# Side-chain substitutions in a nanobody designed against lactoylglutathione lyase

Target, lactoylglutathione lyase: MKPFLEHLNITSTDVDETIRFLLTAMPEFKIRGEGGGEKAQRWVHVGTDESYLCIEDRGATKKGPHKPYVHPGMNHMGFVVSDAKALAKRMKNAGYKQGATYIDHPHRHRYYFLDHDENEYEFIQYFSEKPKERNEY

Starting nanobody (VHH): EVQLVESGGGLVQPGGSLRLSCTASGMKSGINFRGWYRQAPGNQRELAATISSYGRTTYADSVKGRFTISRDKNTVYLQMNSLKPEDTAVYYCHLLLVRRNEPSKDYWGQGTQVTVSS

Predicted starting complex, target first:
Amino acid sequence: MKPFLEHLNITSTDVDETIRFLLTAMPEFKIRGEGGGEKAQRWVHVGTDESYLCIEDRGATKKGPHKPYVHPGMNHMGFVVSDAKALAKRMKNAGYKQGATYIDHPHRHRYYFLDHDENEYEFIQYFSEKPKERNEY
Amino acid sequence: EVQLVESGGGLVQPGGSLRLSCTASGMKSGINFRGWYRQAPGNQRELAATISSYGRTTYADSVKGRFTISRDKNTVYLQMNSLKPEDTAVYYCHLLLVRRNEPSKDYWGQGTQVTVSS
């Protein structure tokens, strides 16, 4: 078995709102599991059978001071999707903040959106199955 | 199944108020996200307000401070104050239902017309 990125674990100020963000963007994702609740740290796994985000309530009511691309740590999370333009339209109509958009590359289009905690997500559609074309810079 | 029934639309003068209601029936257990979208003639349907399971609300910039969303059991309300002609639209109640090990499902009401005109 080859290693692969199976999950990320993030803290959210509102677990339900993070779920809404993810499922609005990627309706193919599902809840894989959940636990905790009113008297324990709530956690939810959202993704596919192969990979997921673990979203946790740790009692935070506001995002911390970390700023992507400024402070050490995570800048964004990337997801491959089948129709990035349709995704972007759904996200805009649902009121999510749009970040950068890069649609001039011949083999991929990339759309960025921010969730309510200002985490940045990159959604990528590829138009080639050839590694050299998919990875062209 | 899930059925969403809106009420409370109508004709109102600028500066007036309306209260929309949306009652859900046939719901199964699961995480749910309730809200209101609106669609003016010639435009795409866009979010007006949402309310999460924990009561966190989100509003479109164009309605902030004028609209208030709330929920009580199976019913979601949208209080619309200081209405403007640009608020004229069909308002759709929305439910995103999330159940374990299943793709999420969107449900929409039939829409209720809100017209703001003198």

The target site comprises a helical face bearing Asp16, Glu17, Ile19, Arg20 and Leu23, the nearby Asp14, a loop and strand from Pro27 to Glu34, and a second helix bearing Lys89, Asn93 and Ala94. The nanobody's CDR1 and CDR2 lie toward Asp14 and the first helix, CDR3 reaches Leu23 and the strand, and the framework meets the second helix.

All structures and effects described here, whether favorable, unfavorable or neutral, are computed rather than measured. Residues are numbered sequentially along each chain, without an antibody numbering scheme. Every substitution is made in the nanobody and judged against the parent sequence, the best design up to that round.

## Round 1

Phe33Ile + Ser52Ile is predicted to be deleterious. In CDR1, the Phe33 ring lies against target Asp16, Ile19 and Arg20, whereas isoleucine reaches only Arg20. In CDR2, Ile52 packs on target Asp16, which serine only grazes, but this apparently does not make up for the smaller surface at position 33.

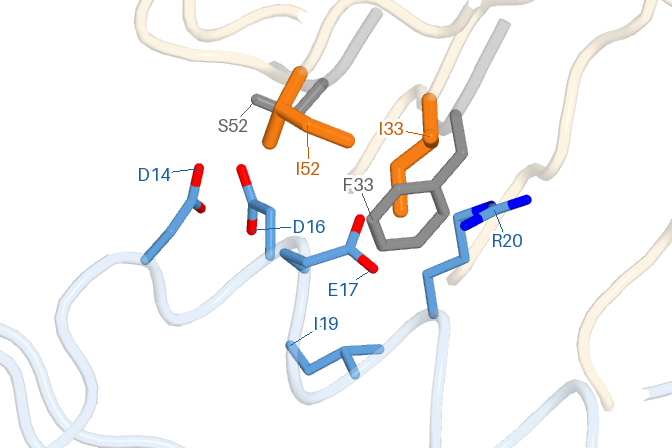
Phe33Ile + Ser52Ile beside target Asp16, Ile19 and Arg20, with old side chains gray, new ones orange and target residues blue. Throughout, dashed lines are the polar contacts of just the one model drawn; the text counts only contacts that most of the models share.

## Round 2

Phe33Asp + Thr50Leu + Ser53Asp is predicted to be strongly deleterious. No reliable complex emerges, so new contacts cannot be assigned. The variant replaces the aromatic ring and CDR2's Thr50, both of which rest on target Arg20. It also adds two carboxylates near target Asp16, where repulsion is plausible.

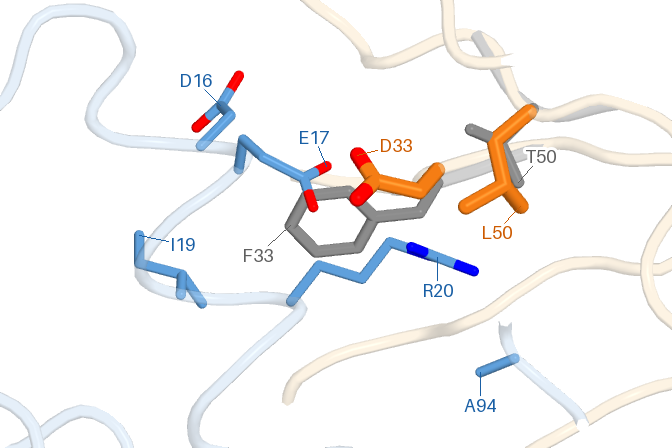
Phe33Asp and Thr50Leu, overlaid on the parent's pose, near target Asp16, Ile19 and Arg20.

## Round 3

A strongly deleterious effect is predicted for Phe33Ser + Leu96His, which also leaves the binding pose uncertain. Serine is probably too small to replace the ring's packing, while histidine adds polarity where CDR3's Leu96 lightly touches target Arg20 and Thr24.

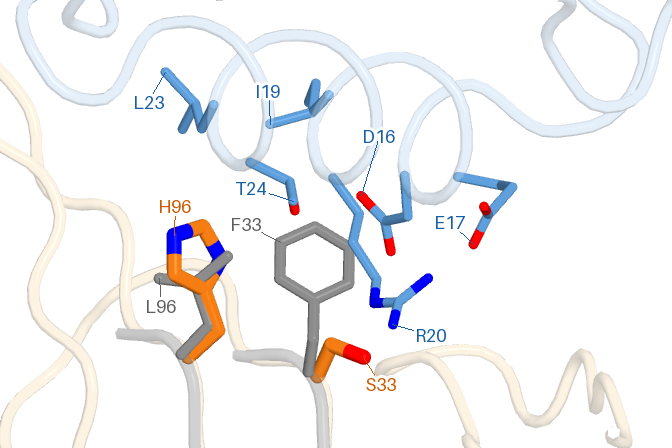
Phe33Ser + Leu96His, superimposed on the parent's pose, with target Ile19, Arg20, Leu23 and Thr24.

## Round 4

Glu102Leu + Ser104Arg, both in CDR3, is predicted to be deleterious. Arg104 keeps serine's contact with target Leu23, hydrogen-bonds to its backbone and reaches Pro27. Leu102, however, loses glutamate's marginal contact with target Lys30. Elsewhere, nanobody Phe33 leaves target Ile19 and framework Tyr37 leaves target Ala94, suggesting that the local gain comes with a poorer overall fit.

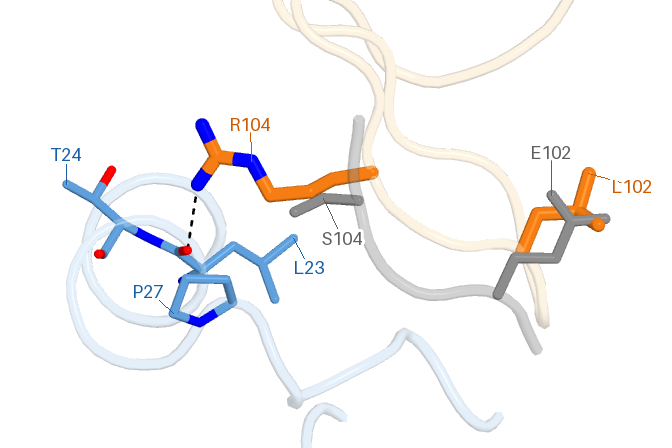
Glu102Leu + Ser104Arg with target Leu23, Thr24 and Pro27.

## Round 5

The CDR2 combination Ser52Arg + Ser53Tyr + Arg56Tyr is predicted to be strongly deleterious, with no dependable pose. Tyrosine cannot reproduce the salt bridge from Arg56 to target Asp14, and bulky replacements for the two serines may crowd target Asp16.

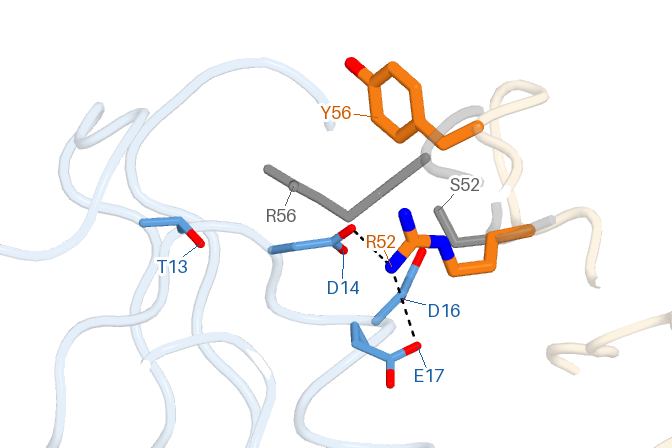
Ser52Arg and Arg56Tyr near target Asp14, Asp16 and Glu17.

## Round 6

Phe33Arg + Thr50Gln + Ser104Ile is likewise predicted to be strongly deleterious. The original residues pack against the first target helix, and without them no convincing complex forms. Exchanging the ring for a positive charge beside target Arg20 is a plausible cause, although the three effects cannot be separated.

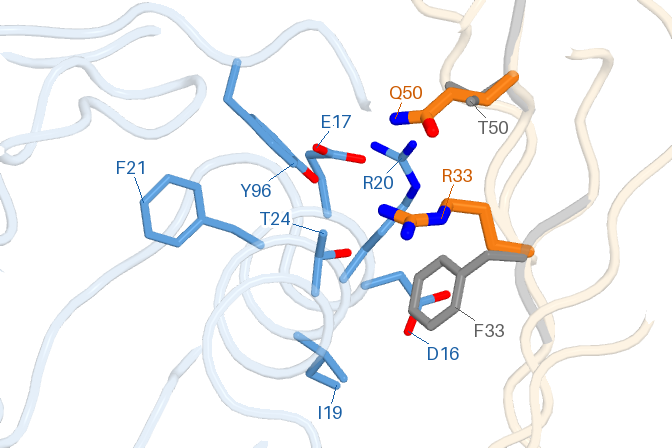
Phe33Arg and Thr50Gln, placed on the parent's pose, near target Asp16, Glu17 and Arg20.

## Round 7

For Ile31Glu + Pro103Ala, the prediction is strongly deleterious, and the pose is unresolved. Nanobody Ile31, in CDR1, skirts target Asp16, Ile19, Glu34 and Arg42, so glutamate may be repelled by the two acids. Alanine also removes a backbone constraint from CDR3 beside target Pro27, Phe29 and Lys30.

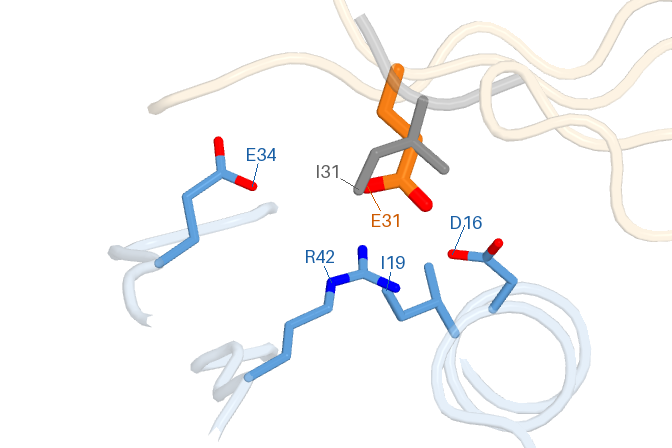
Ile31Glu among target Asp16, Ile19, Glu34 and Arg42.

## Round 8

Ile31Leu + Tyr54Gly is predicted to be beneficial and becomes the parent sequence. Leucine, branching farther from the backbone, turns glancing contacts with target Asp16 and Ile19 into packing, while nanobody Phe33 gives up Ile19. Glycine in CDR2 forfeits tyrosine's hydrogen bond and packing with target Arg42. That interaction seems dispensable here, but neither substitution can be credited alone.

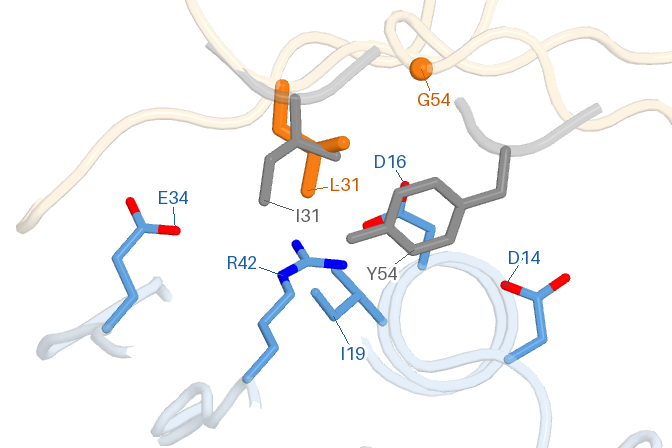
Ile31Leu + Tyr54Gly with target Asp16, Ile19 and Arg42.

## Round 9

On its own, Pro103Asn is predicted to be beneficial, and it is carried forward. The parent's proline packs on target Glu28, whereas asparagine only brushes Pro27, Glu28 and Lys30, so local contacts do not explain the gain. Nanobody Arg100 now packs on target Ile31, which may reflect a resettling of CDR3.

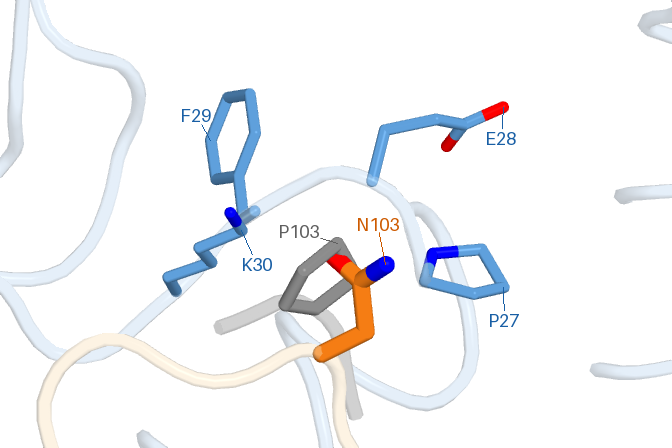
Pro103Asn beside target Pro27, Glu28, Phe29 and Lys30.

## Round 10

Arg56Lys + Leu96Phe + Ser104Pro is predicted to be beneficial, and all three enter the parent sequence. Lysine preserves the salt bridge to target Asp14 but loses arginine's packing on Asp14 and Glu17. The larger Phe96 packs on target Arg20 and Leu23, and Pro104 sits against Leu23 and Pro27, which the parent's serine scarcely reaches. Nanobody Asn103 also gains a hydrogen bond to the target Pro27 backbone. Fuller nonpolar coverage around Leu23 is a likely contributor.

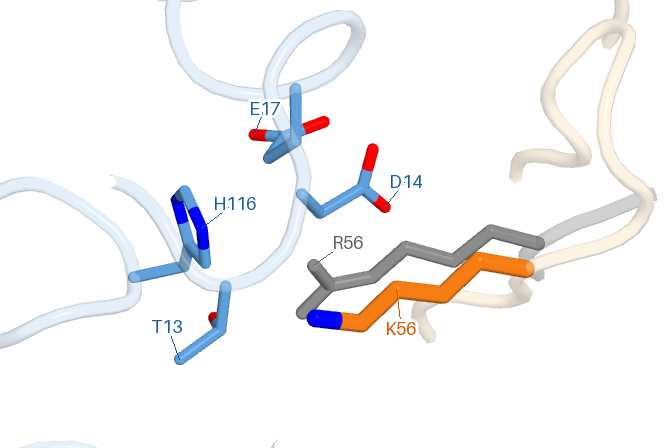
Arg56Lys near target Asp14 and Glu17.

## Round 11

The single substitution Lys56Leu is predicted to be deleterious. Leucine packs on target Asp14 and Glu17 but cannot form the salt bridge. This acidic patch appears to favor a complementary charge over nonpolar contact.

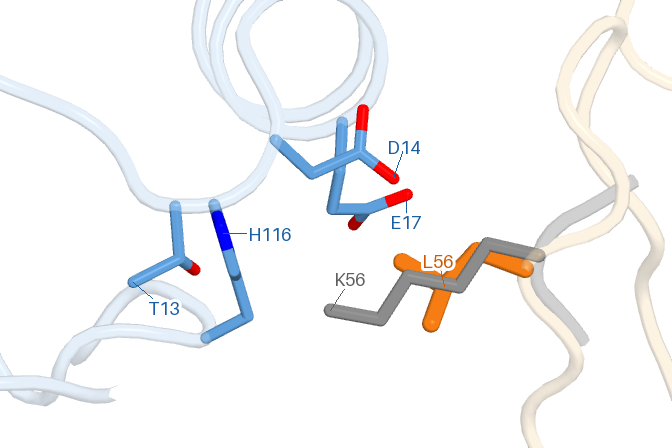
Lys56Leu near target Asp14 and Glu17.

## Round 12

Phe33Lys + Pro104Met is predicted to be strongly deleterious, yielding no trustworthy pose. Flexible chains replace two rings, one on target Asp16 and Arg20, the other on Leu23 and Pro27. Like arginine before it, lysine at position 33 may be a poor neighbor for target Arg20.

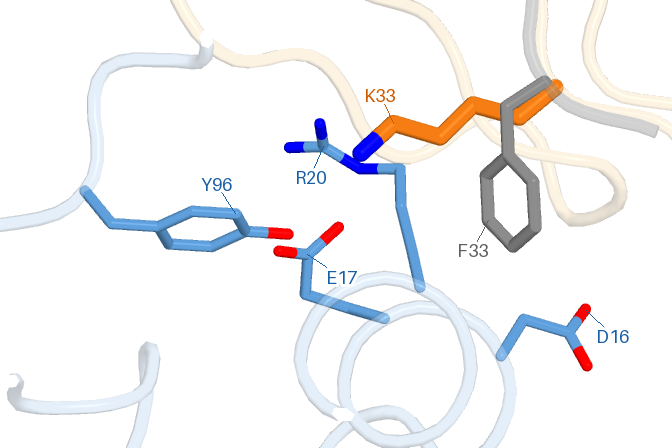
Phe33Lys, overlaid on the parent's pose, with target Asp16, Glu17 and Arg20.

## Round 13

A strongly deleterious outcome is also predicted for Phe33Gln + Phe96Glu + Asn103Glu, whose placement is uncertain. Both aromatic rings on target Arg20 give way to polar groups. Glutamate at position 103 also lacks the amide donor suited to the target Pro27 backbone and brings negative charge near Glu28.

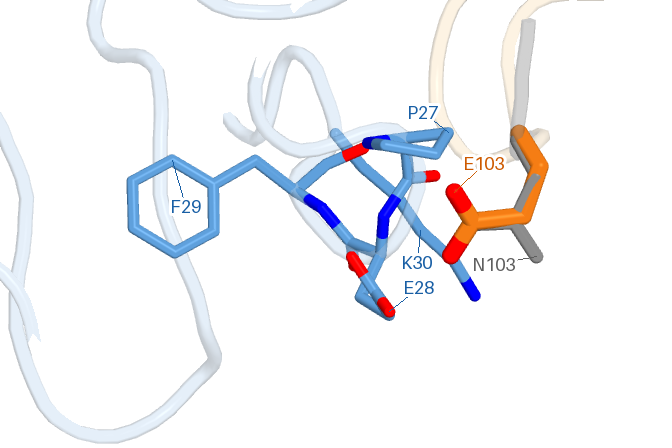
Asn103Glu, superimposed on the parent's pose, beside target Pro27, Glu28 and Lys30.

## Round 14

Pro104Ile is predicted to be neutral, and proline is retained. Isoleucine covers the same target residues, Leu23 and Pro27, although nanobody Asn103 loses its hydrogen bond to the Pro27 backbone. Either nonpolar side chain seems adequate, which makes isoleucine a less likely culprit in round 6.

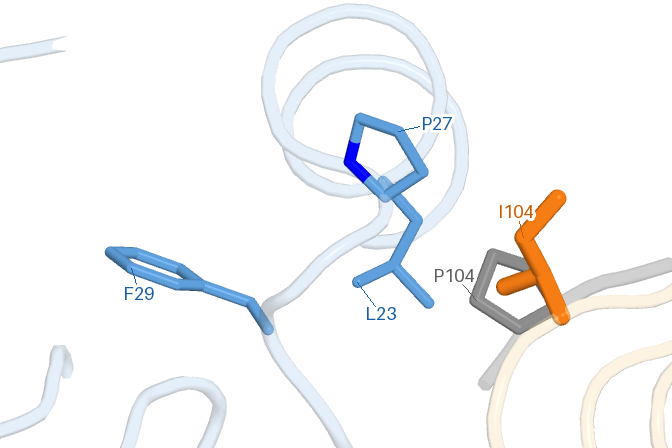
Pro104Ile with target Leu23, Pro27 and Phe29.

## Round 15

Thr50Val + Phe96Pro + Asn101Arg is predicted to be strongly deleterious, with no well-defined complex. Thr50 makes little contact with target Arg20 in this parent, whereas Phe96 packs on Arg20 and Leu23. Proline removes that ring and may distort the base of CDR3. Asn101 hydrogen-bonds to target Ile31 backbone to backbone, which arginine could in principle preserve.

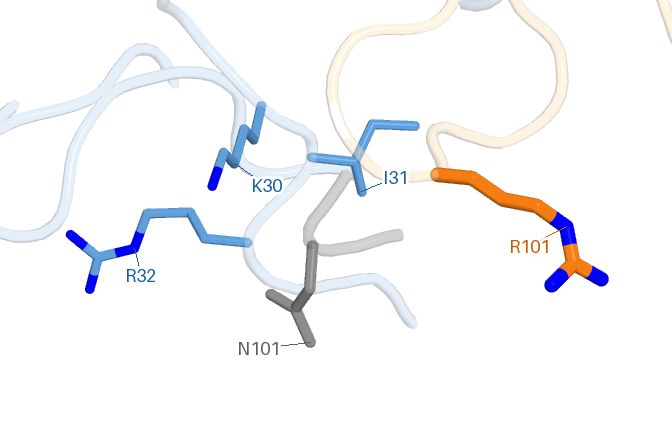
Asn101Arg near target Lys30, Ile31 and Arg32.

## Round 16

Thr58Ile + Arg100Leu is predicted to be beneficial and is adopted. In CDR2, threonine's slight contact with target Arg20 gives way to isoleucine packing on Glu17. In CDR3, leucine keeps the contact with target Ile31 and adds Gly33, whose lack of a side chain leaves the strand accessible. Added nonpolar packing at either position could account for the gain.

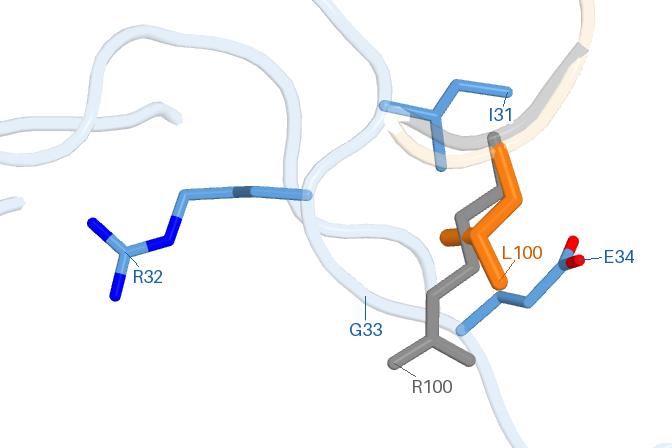
Arg100Leu against target Ile31, Arg32, Gly33 and Glu34.

## What the target favors

The best design combines Ile31Leu, Tyr54Gly, Arg56Lys, Thr58Ile, Leu96Phe, Arg100Leu, Pro103Asn and Ser104Pro. It is predicted to be much better than the starting nanobody, with a confidently modelled interface.

Final sequence: EVQLVESGGGLVQPGGSLRLSCTASGMKSGLNFRGWYRQAPGNQRELAATISSGGKTIYADSVKGRFTISRDKNTVYLQMNSLKPEDTAVYYCHLFLVRLNENPKDYWGQGTQVTVSS

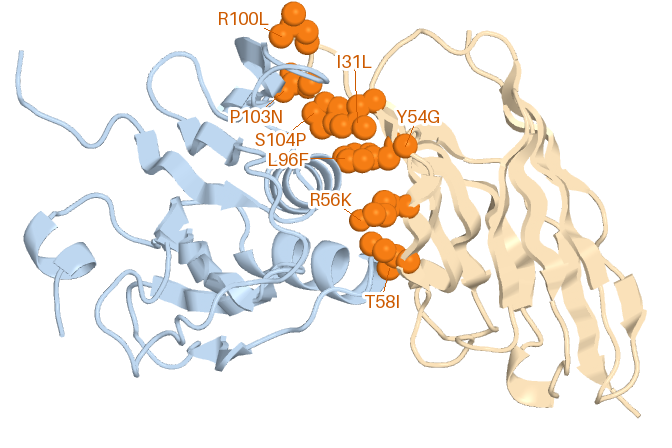
The final complex, with the target pale blue, the nanobody pale orange and side chains that differ from the start as orange spheres.

The predictions favor nonpolar coverage of the first target helix: leucine at nanobody position 31 against Asp16 and Ile19, phenylalanines at 33 and 96 against Arg20, isoleucine at 58 against Glu17, and proline or isoleucine at 104 against Leu23 and Pro27. Nanobody Val98 and Leu100 extend this coverage to target Ile31.

The favored polar partners are a positive charge at nanobody position 56 for target Asp14, and asparagine at 103, which in the final model hydrogen-bonds to the target backbone from Pro27 to Phe29. Nanobody Asn101 pairs with the target Ile31 backbone. Framework Tyr37, Gln44, Arg45 and Leu47 engage the second helix, but are never varied.

The predictions argue against losing the charge at position 56, introducing acids near target Asp16, and placing polar residues or proline at position 96. Most consistently, they disfavor replacing Phe33: every variant that does so fares worse, although each carries other substitutions as well.